# Designing a nanobody against a CHAD domain-containing protein

The target was a CHAD domain-containing protein from Gammaproteobacteria: MITLTPQEWLGLLTHLKKWVSNLRRASKQRKLESKSALRDVIKAVRKTTVYTRSLQQYRKTSLEQDSELSLLWTELSFKLDDLGLNKLAKRCHITGIYWSDPSQLDRDFLDKAEVGLSDIERLAKLNLQELN

The starting nanobody, numbered sequentially along its chain: QVQLQESGGGLVQSGGSLRLSCAASRNVSRRFIFGWYRQAPGNQRELVASIAGTKMTYYVDSVKGRFTISRDIAENTVYLQMNSLNPEDTAVYYCKGFTREGSKAYVYWGKGTQVTVSS

Structure prediction before any mutation:
Amino acid sequence: MITLTPQEWLGLLTHLKKWVSNLRRASKQRKLESKSALRDVIKAVRKTTVYTRSLQQYRKTSLEQDSELSLLWTELSFKLDDLGLNKLAKRCHITGIYWSDPSQLDRDFLDKAEVGLSDIERLAKLNLQELN
Amino acid sequence: QVQLQESGGGLVQSGGSLRLSCAASRNVSRRFIFGWYRQAPGNQRELVASIAGTKMTYYVDSVKGRFTISRDIAENTVYLQMNSLNPEDTAVYYCKGFTREGSKAYVYWGKGTQVTVSS
């Protein structure tokens, strides 16, 4: 079974965090056009955090939650592609594929991903607050 | 309700090519996500390629450079062009689609098409 590697997943989180961080220094116009993608980032990372904690605790997958999470990452990929962030969009698409049929989860991998997800959520919320 | 129907499988010699088609029973959203999976006897079903929209594609390493996934939105069809086939590609190939309608996610599977690659 071919699945998302820990390196690919951590790479996505690194690049996503970098994009969200750099957006703070972007023009007001670029921030406004990124608003919808920022909201999708919050939804995707929050849902991933909650579901991965549930998987670690109960070790029980859910087709409905797998599908919903897959769709969140894929919808984010479309918005990032529209913003011209093609490499980041492709990473989100690959993540969507992974969640559509996860074969196995690595606890060490999930632990490292949780910190990155939390940082991304915090930075995305700060960006949205600054637009008010 | 969406039904997916695969076609284009068959017997081919090593080094040959096949093109699989997956037709959807009705028009589906641009955001409908398609994938091709395969299952050889005694193995788990594995992802081969996936497409979101018409251009955002993913391939597993074992098929990169040999297989191409594409989508024709007007024809409601997804294709898998398989070149340079070898016996390890022998499997039943399944089309998968999924999308959100309202607040729920829906997953659809085709019935599969057999691909056999002789040495």
């Amino acid at each position: 079974m071919i699945t998302l590697t820990p390196q690919e997943w951590l790479g996505l989180l690194t690049h996503l965090k970098k994009w969200v961080s750099n957006l703070r220094r972007a023009s007001k116009q670029r921030k406004l056009e990124s608003k919808s993608a920022l909201r999708d980032v919050i939804k995707a990372v929050r849902k991933t955090t909650v579901y991965t904690r549930s998987l670690q605790q109960y070790r029980k997958t859910s087709l409905e939650q797998d599908s919903e999470l897959s769709l969140l990452w894929t919808e984010l990929s479309f918005k990032l592609d529209d913003l011209g962030l093609n490499k980041l969009a492709k990473r989100c698409h690959i993540t969507g594929i992974y969640w559509s049929d996860p074969s196995q989860l690595d606890r060490d991998f999930l632990d490292k991903a949780e910190v990155g997800l939390s940082d991304i959520e915090r930075l995305a919320k700060l960006n949205l607050q600054e637009l008010n | 309700q969406v039904q997916l129907q695969e076609s284009g499988g068959g017997l081919v010699q090593s080094g040959g090519s096949l093109r699989l088609s997956c037709a959807a029973s009705r028009n589906v959203s641009r955001r409908f996500i398609f994938g091709w999976y395969r299952q050889a006897p005694g193995n788990q079903r594995e992802l081969v390629a996936s497409i979101a929209g018409t251009k955002m594609t993913y391939y597993v390493d074992s098929v990169k450079g040999r297989f191409t996934i594409s989508r024709d939105i007007a024809e409601n069809t997804v294709y898998l062009q398989m070149n340079s086939l070898n016996p390890e590609d022998t499997a039943v190939y399944y089309c998968k689609g999924f999308t959100r309608e309202g607040s729920k996610a829906y997953v659809y599977w085709g019935k599969g098409t057999q691909v056999t690659v002789s040495s």

Every structure and outcome here came from computational prediction rather than an experiment.

## S50M

If I had to sum up the predicted effect of S50M in a word, it'd be "worse". Neither the starting design nor this CDR2 variant could be placed reliably on the target, so contacts offered no explanation.

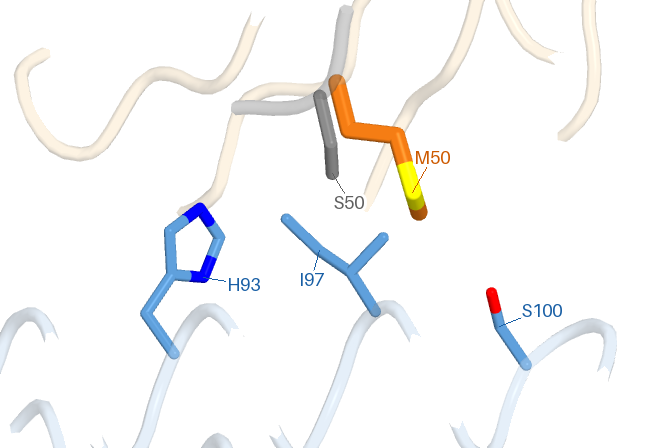
S50M near target H93, I97 and S100, with the old side chain in gray, the new one in orange and target residues in blue. These views use one predicted model apiece and draw its polar contacts as dashes; a bond that most other predictions lack is treated as absent in the text.

## R30S

Compared with the incumbent, still the starting design, R30S was predicted to roughly preserve affinity. The new CDR1 serine made no consistent contact with the target, and the arginine stayed.

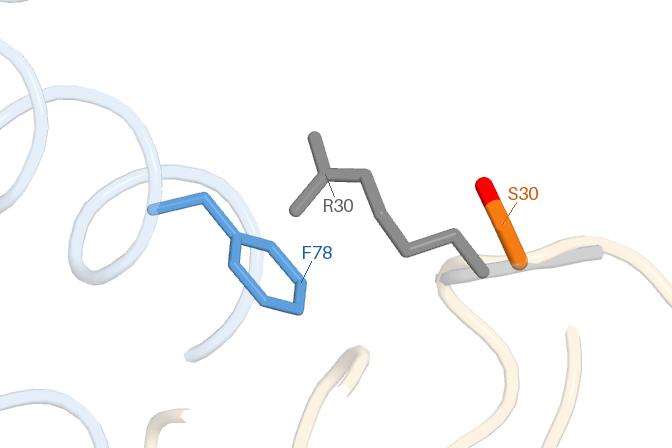
R30S near target F78.

## R31S/I51L/F98A

In the modelled complex, R31S/I51L/F98A was an affinity-reducing change. It altered every CDR at once and left the binding mode uncertain, so no single substitution could be blamed.

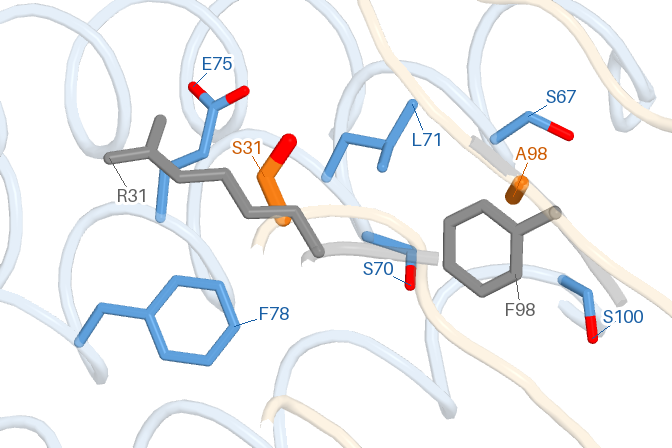
F98A and R31S with target S67, S70, L71, E75, F78 and S100.

## S50L/T57Y/F98N

The computed verdict on S50L/T57Y/F98N was "worse". Enlarging the CDR2 side chains while making CDR3 position 98 polar produced no dependable structure to interpret.

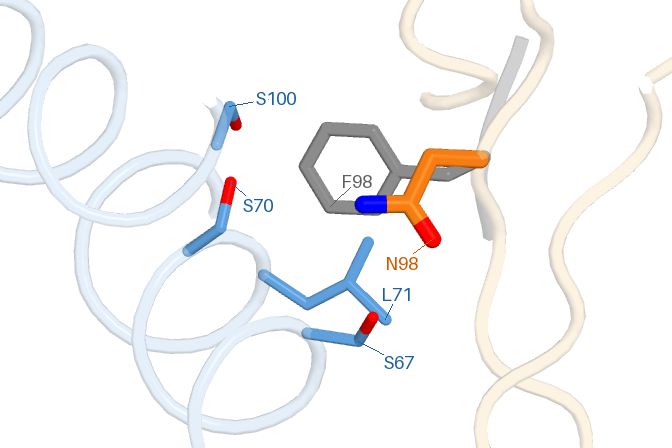
F98N with target S67, S70, L71 and S100.

## S50R

S50R was predicted to reduce affinity relative to the incumbent. The docking remained unresolved, though the poor showing of both methionine and arginine suggested that long side chains did not suit this position.

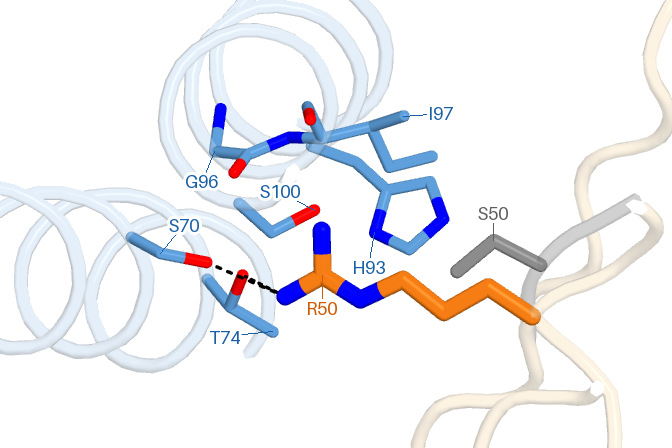
S50R with target T74, H93, I97 and S100.

## T57S

T57S was an affinity-neutral change in the prediction. Removing a methyl group from CDR2 did nothing to settle the nanobody's placement, and the starting design remained the incumbent.

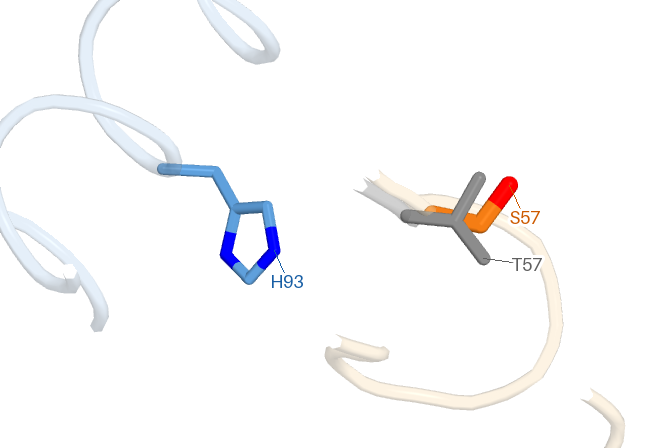
T57S near target H93.

## I33L

In a word, the prediction for I33L was "better". The nanobody now had a credible position on the target, with the CDR1 leucine just grazing target T74 and H93. Such light contact hardly explained the gain, though moving the side chain's branch outward may have eased the fit. This variant became the incumbent.

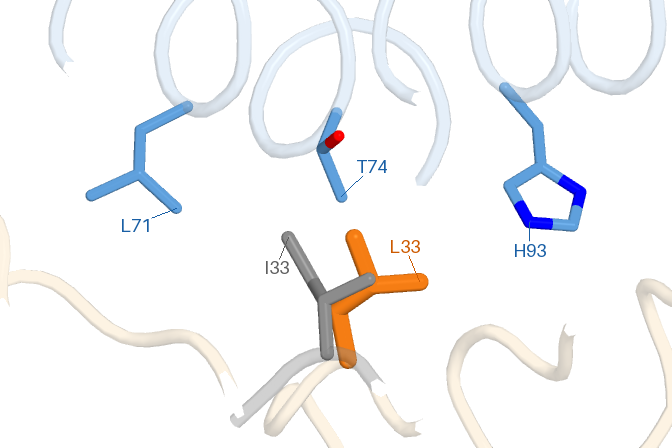
I33L with target L71, T74 and H93.

## F98I

Compared with the new incumbent, F98I was predicted to enhance affinity greatly. The CDR3 phenylalanine had rested against target S67, S70 and L71, whereas isoleucine kept L71 and reached target S100. A compact aliphatic group may have fitted beside that leucine more comfortably than a broad ring. F98I was carried forward.

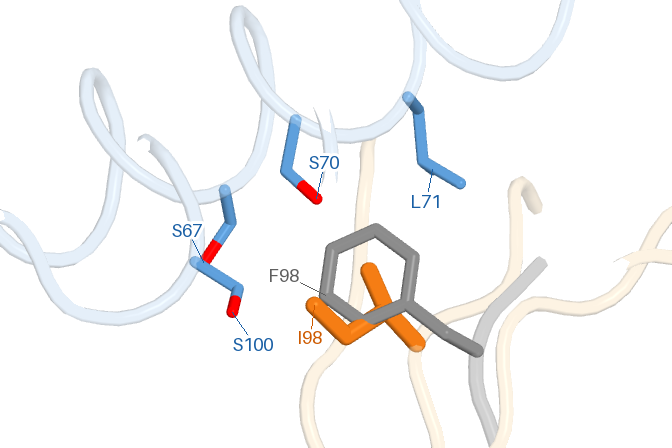
F98I with target S67, S70, L71 and S100.

## Y58F

Y58F was modelled as an affinity-neutral change. The CDR2 tyrosine had lain against target I2, I94 and I97, while phenylalanine retained only I94. Meanwhile, binder S50 gained a hydrogen bond to target H93, perhaps offsetting the lost packing. The incumbent kept its tyrosine.

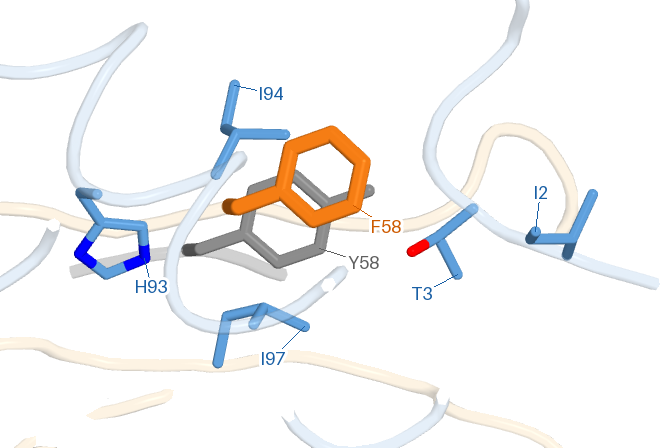
Y58F with target I2, I94 and I97.

## K55R/M56L/T57V

My one-word summary of the prediction for K55R/M56L/T57V would be "better". In CDR2, K55 had made no lasting contact, but arginine formed a salt bridge with target D81 and a hydrogen bond to N86, a pairing that suits its broad guanidinium group. L56 kept methionine's packing against target S77, F78, A89 and H93, lost D81, and added a backbone hydrogen bond to H93. V57 only brushed target K90 and H93, giving up the backbone hydrogen bond that threonine had made to K90.

The rest of the interface shifted too. Binder L33 settled against target I97, framework Y37 hydrogen-bonded to target S100, and framework L47 met target Y98. Binder Y58 moved off target I2 and I97, and binder I98 left target S100. The substitutions could not be credited separately, and all were carried forward.

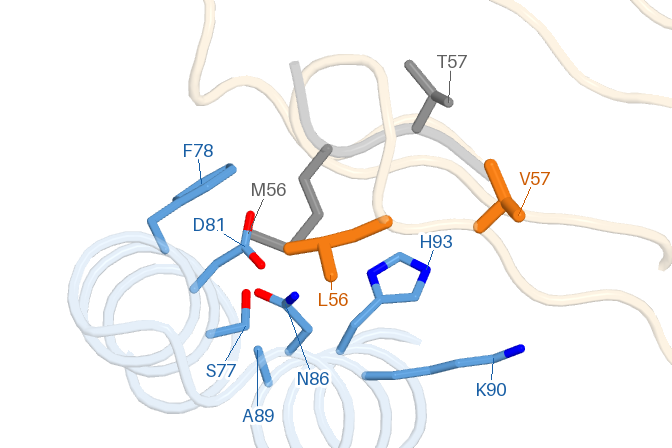
M56L and T57V with target S77, F78, A89, K90 and H93.

## Y58F on the updated CDR2

Against this incumbent, Y58F was predicted to reduce affinity. The tyrosine now packed against target M1, I94 and Y98, hydrogen-bonding to Y98 and the M1 backbone. Phenylalanine, with no hydroxyl, kept only the I94 contact. Binder I98 regained target S100, but binder L47 and V107 lost target Y98 and L63, respectively.

The same substitution had been neutral earlier, so the hydroxyl probably mattered only once it had partners. A substitution's effect can depend on the design it is made in.

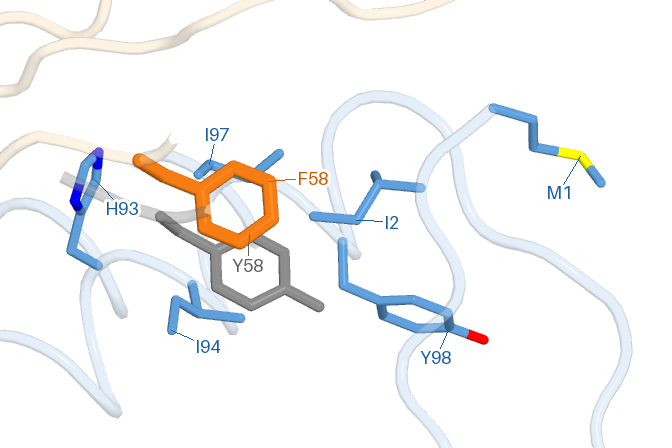
Y58F with target M1, I94 and Y98.

## R30S/R31F/Y58F

In the modelled complex, R30S/R31F/Y58F was a strongly affinity-reducing change. Binder R30 had only skimmed target F78, but R31 had packed against that ring and formed a salt bridge with target D82. Neither replacement held a steady contact. F58 touched target I94 and I97 but again lacked tyrosine's hydrogen bonds.

Binder F32 picked up target L71 and T74, while binder Y37, L56 and I98 lost their links to target S100, A89 and L71, respectively. Since Y58F alone had cost less and R30S had been neutral in the starting design, losing R31 was a plausible, unproven cause of the extra drop.

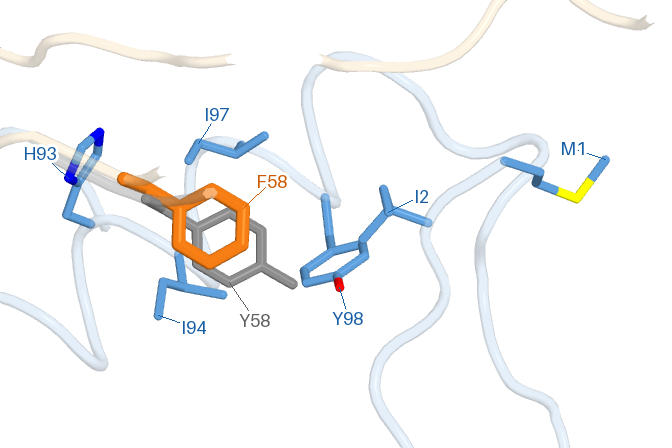
Y58F from this variant, with target M1, I94, I97 and Y98.

## R31K/S50V/G53V

The computed verdict on R31K/S50V/G53V was "far worse". In the incumbent, R31 engaged target F78 and D82, S50 hydrogen-bonded to target H93 and packed against I97, and G53 sat lightly against F78. The variant had no reliable binding mode. Lysine kept the charge, but the valines removed a hydroxyl and added bulk close to the target, and any of these changes might have contributed.

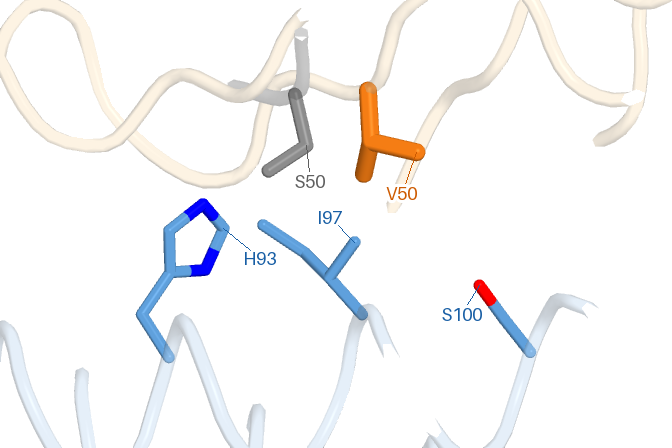
S50V with target H93, I97 and S100.

## S50N

Compared with the incumbent, S50N was predicted to reduce affinity sharply. Asparagine still touched target I97 but lost the hydrogen bond to H93. Binder L33 slid from target I97 to T74, binder L47 left target Y98, and binder K96 lost a hydrogen bond to target S100. New packing from binder Y58 and I98 did not compensate.

Polarity alone was evidently insufficient. Together with the methionine and arginine results, this suggested a tight site suited to serine's small size.

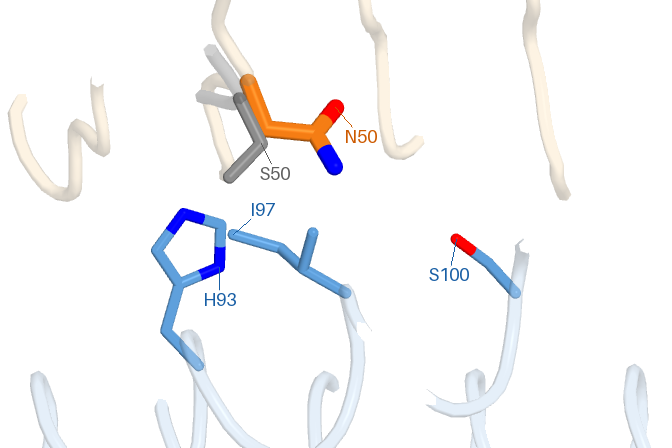
S50N with target H93, I97 and S100.

## R55S/L56G/V57E

R55S/L56G/V57E was modelled as a strongly affinity-reducing change, and the nanobody's placement became uncertain. It removed the arginine that paired with target D81 and N86 and the leucine that covered S77, F78, A89 and H93. It also put a charge where valine had skirted target K90 and H93. Losing the first two side chains seemed the likeliest cause, though none was tested alone.

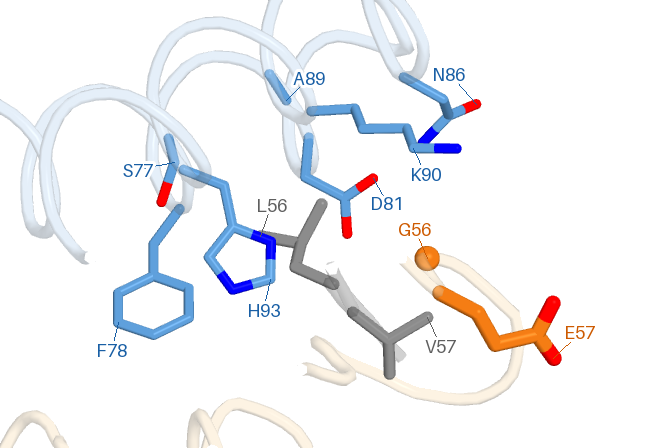
L56G and V57E with target S77, F78, A89, K90 and H93.

## G35A/S50R/T99V

Summed up, the prediction for G35A/S50R/T99V was "far worse". Binder G35 and T99 had made only glancing contact with target I97 and L71, respectively, while S50 had engaged H93 and I97. No trustworthy arrangement emerged for the variant. S50R had already fared badly alone, making it the leading suspect without clearing the others.

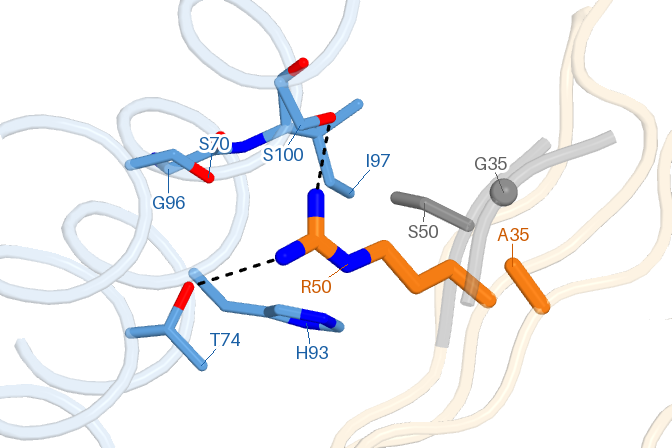
S50R and G35A with target T74, H93, I97 and S100.

## What this target wants

The best design overall carried I33L/K55R/M56L/T57V/F98I. It had a confidently modelled interface and was predicted to bind far better than the starting nanobody.

Its sequence: QVQLQESGGGLVQSGGSLRLSCAASRNVSRRFLFGWYRQAPGNQRELVASIAGTRLVYYVDSVKGRFTISRDIAENTVYLQMNSLNPEDTAVYYCKGITREGSKAYVYWGKGTQVTVSS

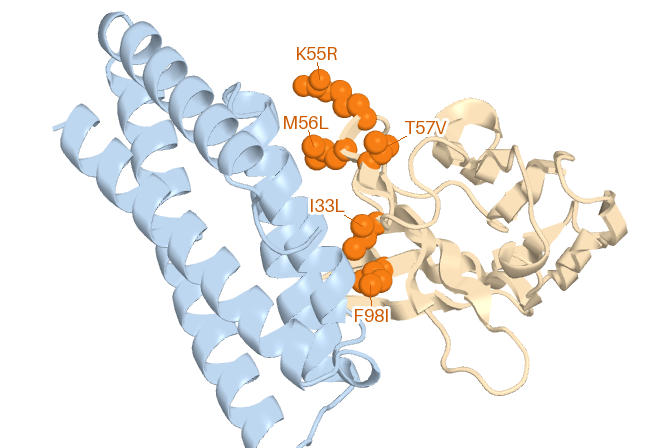
The final complex, with the target in pale blue, the binder in pale orange and side chains that differ from the start as orange spheres.

The predictions favored aliphatic side chains against the target's exposed helical faces: binder L33 and L47 on target I97, L56 around target F78, A89 and H93, and I98 on target L71. Binder A52 added packing against target F78 and H93, while A105 and V107 covered target L71 and L63.

They also favored arginines opposite the target's acidic residues, with binder R31 at D82, R55 at D81, and R100 at E68 and E75. Hydrogen bonds completed the modelled interface, from binder S50 to target H93, binder Y58 to target M1 and Y98, and binder Y37 and K96 to target S100. Several of these binder residues were never varied, so their roles rested on the structure alone.

Above all, the predictions argued against anything larger than serine at binder position 50. They also disfavored removing the Y58 hydroxyl once it had partners, and combinations that stripped away R31 or the R55 and L56 pair.